Side chain substitutions in a minibinder against an S1 motif protein

The target was an S1 motif domain-containing protein from Streptosporangiaceae, possibly just one domain of it. Its site spanned strands, loops and short helices, with hydrophobic patches set among both acidic and basic side chains. The binder was a helical protein of 63 residues.

Target sequence: MVSINEGGDCGAERVFLDSLEVGQVIKGSVSLMTDFGAYVDLGPMEGLIRSLNLSWSRINHPSEVVCVGQEVTVTILHIDLADAQILLSRKSLLHDPFQDFARTQLGNLVEGRVTKVTPIGLFVEVGEGVEGLLPESELTKDGVGSSRGVLKAGDHISVEVATINYGERRVALRFP

Starting binder sequence: SDLEEVFYILRKRFMFSDKELEIFELIIKVLGLDVEELKKNPVEAVKIFDKYIDEYYDLVENQ

Predicted structure:
């Protein structure tokens, strides 16, 4: 069937896809923005940068950090050969603010802003692009009753950096 | 089920891994999310996952 060569470029896509490796750095142009990420034109095909892979900082929409037509440099996170899909990351090539926090703040008292209240505890922004968990067990300690029981998103609190997991980019917090 | 339909969409349209789906199931349970609403708006499901993924990773690894 010769219509494949005229109506699509499936052979070129397959050759391109087979040439890629996870971790590879490539360039492309943002072709479409959505509420969940940005598509990037890589030439023979497109890849997707989901919003969480655009920036170390929290963003509400990809347009906060990229725009259509912008050239971007990305790494390949995942290649789905069966469905011919490529998952990309922009943030992997940006400076990670967690590394600076981790080197300087273990054991320190830091100021943070509660970002989420959940059954497992409070998520607290303790630096730009750095969030920790104040576990629910800290909220139910004897003697910390009603004042800590009224904490809500947006509140500012002082917390101690209890542990840092570099591999998981996790920060555990506690009350001093 | 509605959860299986949500997970199918997330896997095929948004390239979720099996690990990410496992984490999202925990996020749904812990936060009490309405699976029918997630099925109606799978883009919102992705946004919720992206918002909470880093906070919940330790919970999955420590089960």
């Amino acid at each position: 069937m010769v219509s494949i060569n005229e109506g699509g470029d499936c052979g070129a896509e397959r050759v391109f896809l087979d040439s890629l490796e996870v971790g590879q750095v490539i360039k492309g142009s943002v072709s479409l923005m959505t509420d969940f990420g940005a598509y990037v034109d890589l030439g023979p095909m497109e890849g997707l940068i989901r919003s969480l892979n655009l920036s170390w900082s929290r963003i509400n929409h990809p347009s906060e950090v990229v725009c259509v037509g912008q050239e971007v440099t990305v790494t390949i996170l995942h290649i789905d050969l069966a469905d011919a899909q490529i998952l990309l990351s922009r943030k992997s090539l940006l400076h990670d603010p967690f590394q600076d926090f981790a080197r300087t703040q273990l054991g320190n008292l830091v100021e943070g802003r509660v970002t989420k209240v959940t059954p497992i505890g409070l998520f607290v922004e303790v630096g730009e692009g750095v969030e920790g968990l104040l576990p629910e067990s800290e909220l139910t300690k004897d003697g910390v009753g009603s004042s800590r029981g009224v904490l809500k998103a947006g509140d500012h609190i002082s917390v101690e950096v209890a542990t840092i997991n570099y591999g998981e980019r996790r920060v555990a917090l506690r009350f001093p | 089920s509605d959860l299986e339909e949500v997970f199918y969409i997330l896997r095929k349209r948004f390239m979720f891994s099996d690990k990410e789906l496992e984490i999202f199931e925990l996020i749904i349970k812990v936060l009490g999310l309405d699976v029918e609403e997630l099925k109606k708006n799978p883009v919102e499901a992705v946004k919720i996952f992206d918002k909470y993924i880093d906070e919940y990773y330790d919970l999955v690894e420590n089960q």

All structures and outcomes here were predicted rather than measured, so real binding may differ.

At the start, binder K12, F14, M15, F16 and E20 met a patch around target F36, R50, D83 and Q85. The binder's fourth and fifth helices and the loop between them reached target L52, R58, K116, I120, F123, E168 and R170, among others. Each variant was made from, and compared with, the best design so far, called the baseline. Substitutions were always in the binder.

K12→I + D50→G + D58→N was predicted to be very harmful. Binder K12 had formed a salt bridge with target D83 and a backbone hydrogen bond with target Q85. Binder D50 had rested on target L52, and binder D58 had paired with target R170. The variant could not be placed reliably. Losing the charge pairs may have mattered, as may putting a flexible glycine in a helix, but the effects could not be separated.

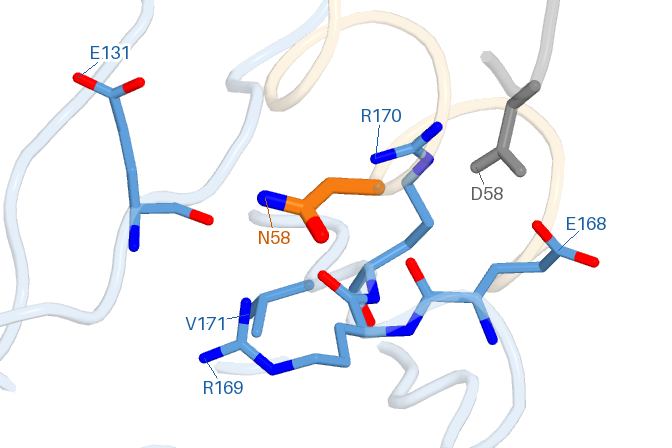
D58→N laid onto the earlier pose near target E131, E168, R169 and R170, with the old side chain gray, the new one orange and target residues blue. Each close-up shows one of several predicted models, with close polar atoms joined by dashes; only those that persist from model to model count as bonds in the text.

V35→P made the modelled interaction stronger and became the baseline. This position, in the binder's third helix, had no consistent target contact as either valine or proline, so the contacts did not explain the gain. Proline restricts the backbone and might have favored a useful local shape.

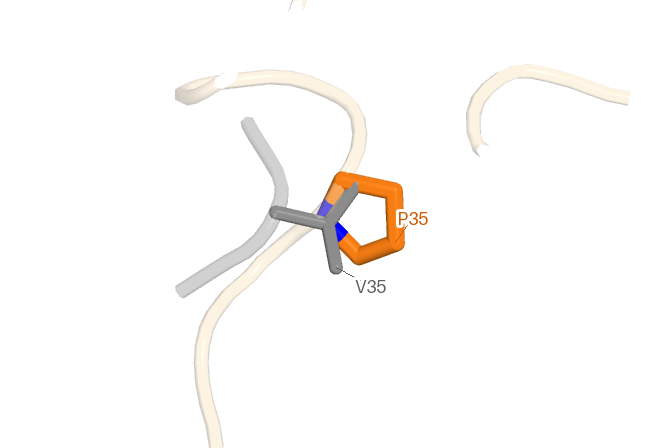
V35→P, with no target residue near enough to be drawn.

With M15→E + D54→E + Y56→I, the design was far less likely to bind, by the model. Binder M15, in a loop, had nestled against target L48, Q85, I86 and L87. Binder D54 had made a backbone hydrogen bond with target R170, and binder Y56 had leaned on target I120. No dependable complex emerged. A charge in methionine's largely hydrophobic spot was a plausible cause, though it was not tested alone.

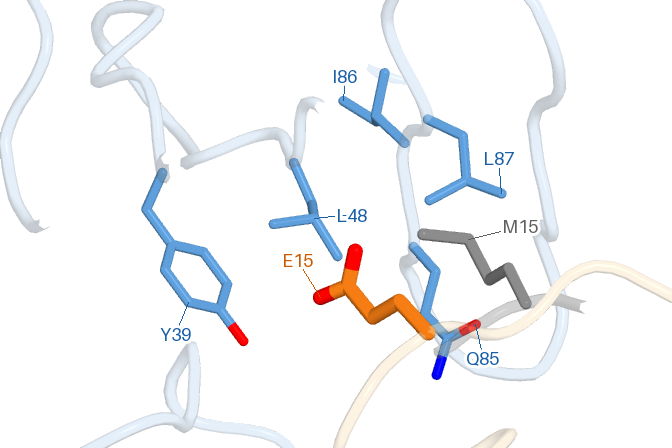
M15→E beside target Y39, L48, Q85, I86 and L87.

F49→Y + K51→E + E61→K was predicted to be helpful, and all three were carried forward. In the fourth helix, binder position 49 only grazed target R50 and L52, before and after. Binder position 51 stayed against target K116, while its backbone hydrogen bond moved from target R58 to K116. In the fifth helix, binder K61 formed a salt bridge with target E168, where glutamate had faced a like charge. Both reversals seemed to suit the local charges, but no single substitution could be credited.

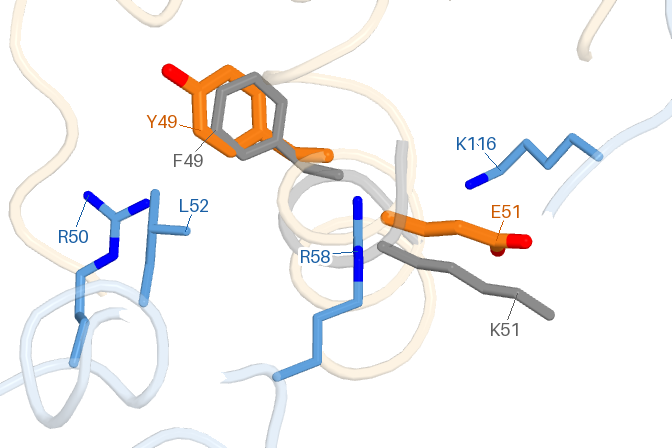
K51→E and F49→Y with target R50, L52, R58 and K116.

F16→A + V43→H + E51→D was expected to give a much weaker binder. Binder F16 had lain against target R50, binder V43 had skimmed target D35 and F36, and binder E51 had contacted target K116. The new arrangement was too uncertain to interpret. Aromatic rings can interact favorably with arginine, so cutting F16 down to alanine may have removed an important support.

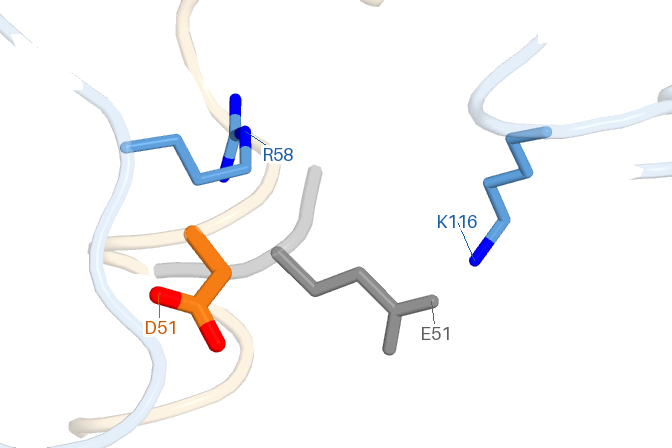
E51→D near target R58 and K116.

F14→L + Y49→R + D54→S greatly weakened the modelled interaction. In the baseline, binder F14 sat against target F36, binder Y49 lay at the edge of target R50 and L52, and binder D54 had its backbone bond to target R170. The variant had no trustworthy placement. Leucine may have matched the target's ring poorly, or the new arginine may have been repelled by target R50.

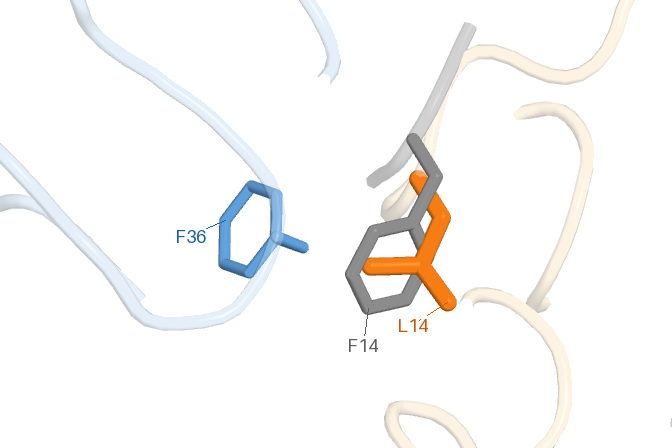
F14→L laid onto the earlier pose beside target F36.

K12→Y + E55→S + D58→L was predicted to do substantial harm. Binder Y12 kept the backbone bond to target Q85 but could not pair charges with target D83. Binder S55 still touched target F123 and hydrogen bonded to target E131, but lacked glutamate's salt bridges to target R58 and K116. Binder position 58, which in this baseline lay on target F123 and L133, moved against target R170. Binder E51 took over the bridges to target R58 and K116, while binder K61 lost its own. The overall loss of charge pairing may have been the cost.

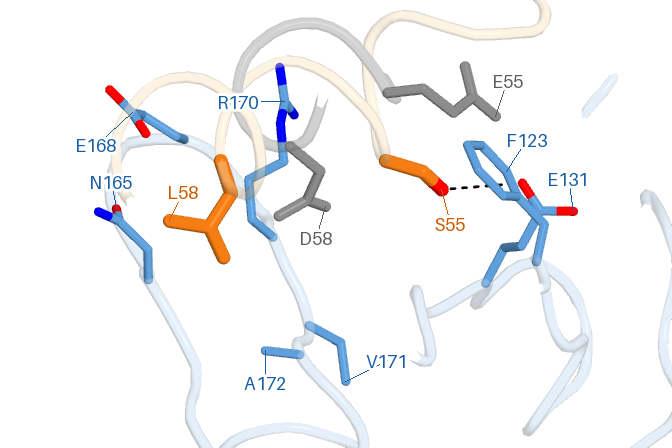
E55→S and D58→L among target F123, E131, E168 and R170.

E20→Q alone made binding far less likely, by the model. Binder E20, in the second helix, had formed a salt bridge with target R50, which glutamine only brushed. The bridge from binder K61 to target E168 also disappeared. Since glutamine is about the size of glutamate but neutral, this was good evidence that the negative charge itself mattered.

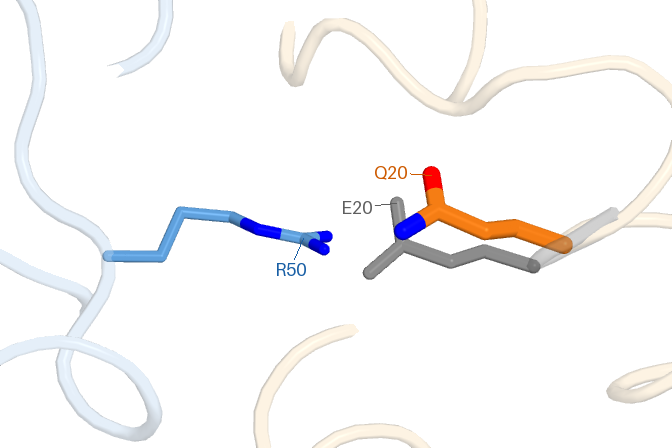
E20→Q next to target R50.

For F14→T + F16→H + E20→K, the prediction was a much weaker binder. These substitutions removed the phenyl rings that had met target F36 and R50, and turned the acidic partner of that arginine into a base. No reliable complex was found. Given the E20→Q result, the charge reversal might have been enough, although the rings could also have contributed.

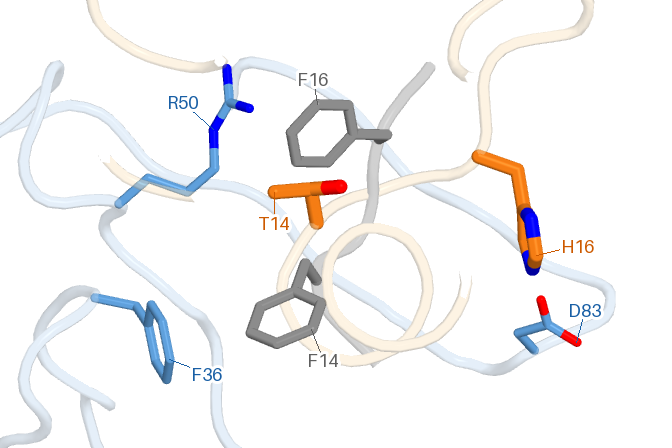
F14→T and F16→H with target F36, R50 and D83.

D54→S was predicted to be harmless but no improvement, so the baseline stayed. This binder loop position lost its backbone hydrogen bond to target R170 and made only glancing contact with target R58 and E131. The bond therefore seemed dispensable, which also pointed toward F14→L or Y49→R as the trouble in the earlier variant containing D54→S.

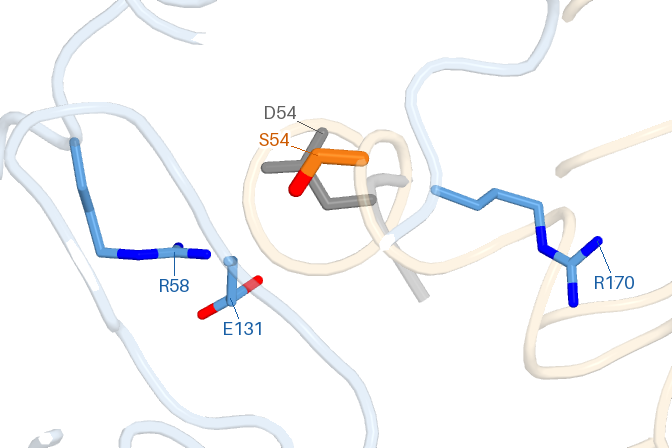
D54→S near target R58, E131 and R170.

After F14→Y + Y57→H + L59→K, the modelled interaction got much weaker. Binder Y14 still met target F36, but binder H57 had little of tyrosine's contact with target E168, and binder K59 lost leucine's contact with target I120. Binder E55 and K61 also lost their bridges to target R58 and E168, respectively. Giving up a hydrophobic contact at position 59 was a reasonable suspect, though the added hydroxyl at position 14 could not be cleared.

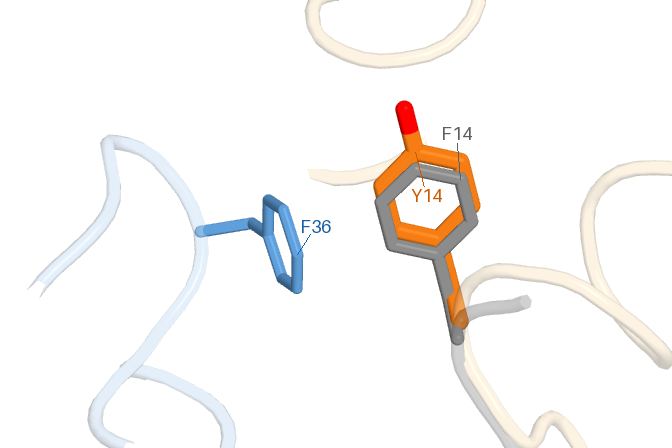
F14→Y beside target F36.

E51→W + I53→M + K61→Y left the design much less likely to bind, by the model. Binder W51 lay against target R58 and K116 but offered them no opposite charge. Binder M53 lost isoleucine's contact with target L52, and binder Y61 gave up the bridge to target E168. Binder Y52 and E55 also came away from target K116 and F123, respectively. New packing, including binder V43 on target F36, apparently did not compensate.

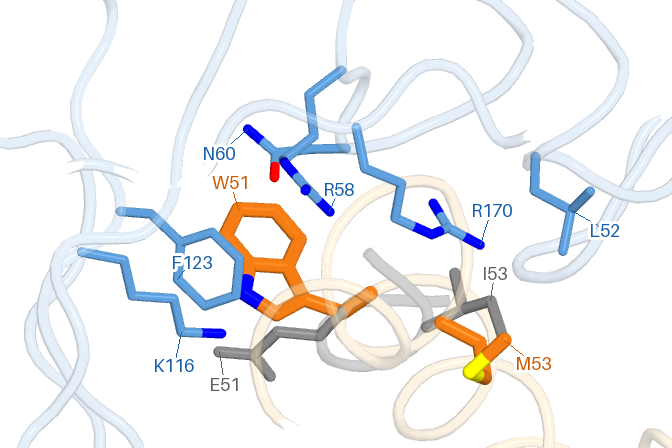
E51→W and I53→M among target L52, R58, K116, F123 and R170.

K12→H + L59→E + K61→R was very harmful in the prediction. Binder H12 replaced the salt bridge to target D83 with a hydrogen bond, and binder E59 scarcely reached target I120. Binder R61 preserved the bridge to target E168, making the other two substitutions likelier causes. Elsewhere, binder M15 shifted from target L48 toward H78, and binder E55 lost its bridge to target R58.

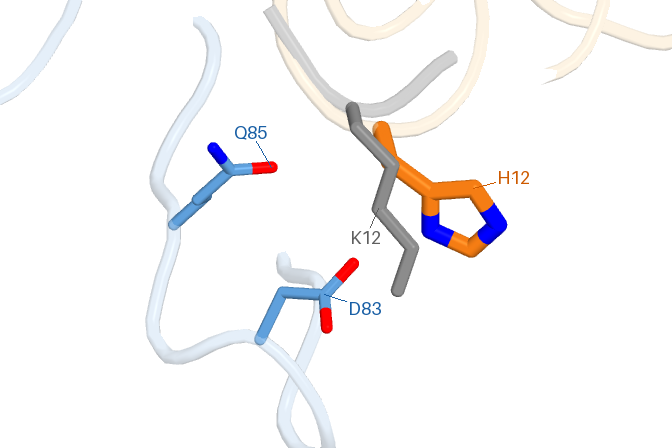
K12→H with target D83 and Q85.

R13→K + D54→E + D58→G was expected to yield a weaker binder, though the drop was smaller than the earlier ones. Binder position 13 lost a faint contact with target F36. Binder E54 kept the backbone bond and added salt bridges to target K91 and R169, while binder G58 lost the packing against target F123 and L133. Glycine may also have loosened the fifth helix, outweighing the new bridges.

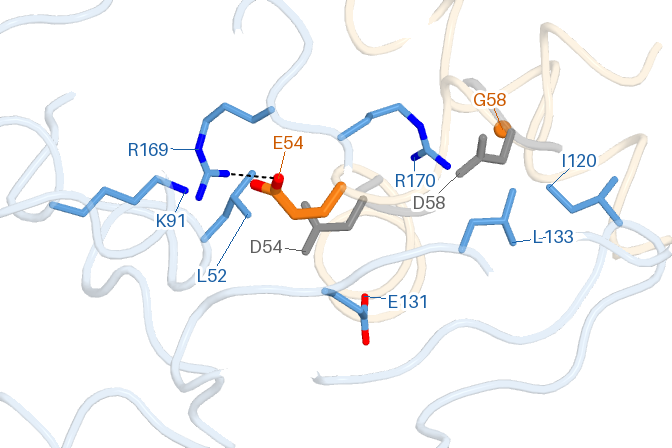
D54→E and D58→G near target K91, I120, L133, R169 and R170.

K12→L + F14→W + F16→I sharply reduced the predicted likelihood of binding. The original residues had engaged target D83, F36 and R50, respectively, and the variant found no convincing position on the target. It removed a charge, enlarged one ring and replaced another with a branched side chain, any of which could have disrupted this patch.

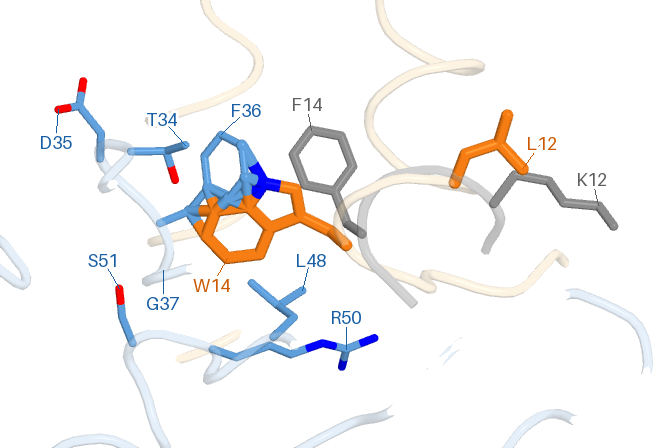
F14→W and K12→L with target D35, F36, L48 and R50.

D54→N + E55→L + Y57→E strengthened the modelled interaction and became the baseline. Binder N54 only grazed target R169 and R170. Binder L55 packed against target K116, F123 and E131 without placing a negative charge beside E131, and binder E51 picked up the bridge to target R58. That division of labor might explain why leucine was accommodated, whereas serine, tried with other substitutions, offered less hydrophobic surface. Binder E57 sat against the like-charged target E168, so not every new contact looked favorable, and credit belonged to the set.

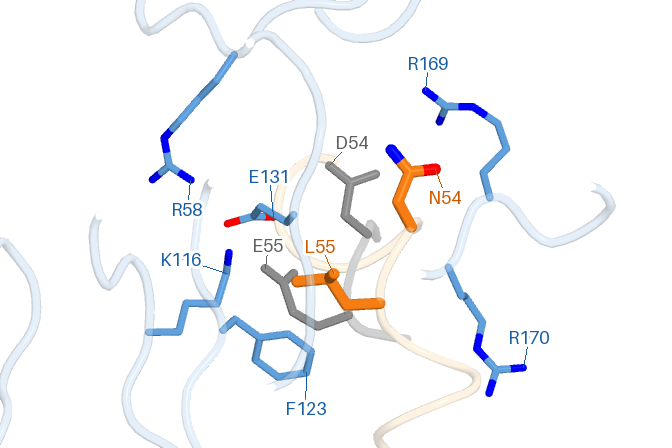
E55→L and D54→N among target R58, K116, F123, E131, R169 and R170.

The best design overall carried V35→P + F49→Y + K51→E + D54→N + E55→L + Y57→E + E61→K. It was expected to be a far stronger binder than the start, and its interface was predicted with confidence.

Final binder sequence: SDLEEVFYILRKRFMFSDKELEIFELIIKVLGLDPEELKKNPVEAVKIYDEYINLYEDLVKNQ

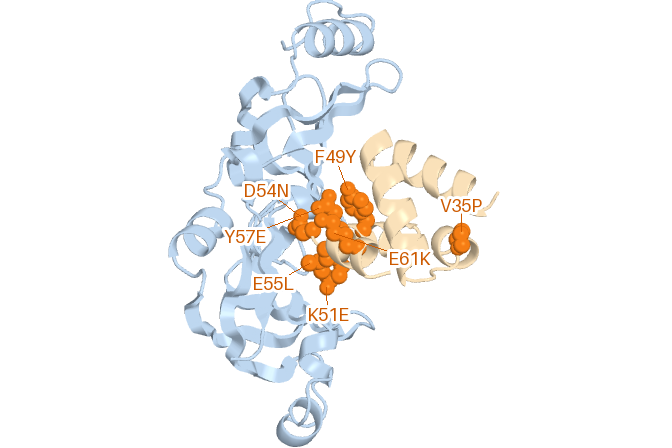
The whole final complex, with the target pale blue, the binder pale orange and side chains that differ from the start as orange spheres.

The predictions most clearly favored an acid at binder position 20, facing target R50. Evidence from combined substitutions also favored keeping binder K12 for target D83, phenylalanines at binder positions 14 and 16 for target F36 and R50, and a hydrophobic binder M15 for target L48 and L87.

Across the rest of the site, they favored glutamate at binder position 51 for target R58 and K116, and aliphatic side chains at binder positions 53, 55 and 59 for target L52, F123 and I120. Binder D58 ended up paired with target R170, and every variant replacing it fared worse. Binder position 54 was more forgiving, and proline at 35 helped without a steady target contact. Binder K61 finished near target R170 without its bridge to target E168, so that pair did not appear essential.

The changes to avoid, by these predictions, were neutralizing binder E20 and, less certainly, altering its neighboring phenylalanines, removing the charge at 12, adding charge at 15 or 59, or putting glycine into the interface helices.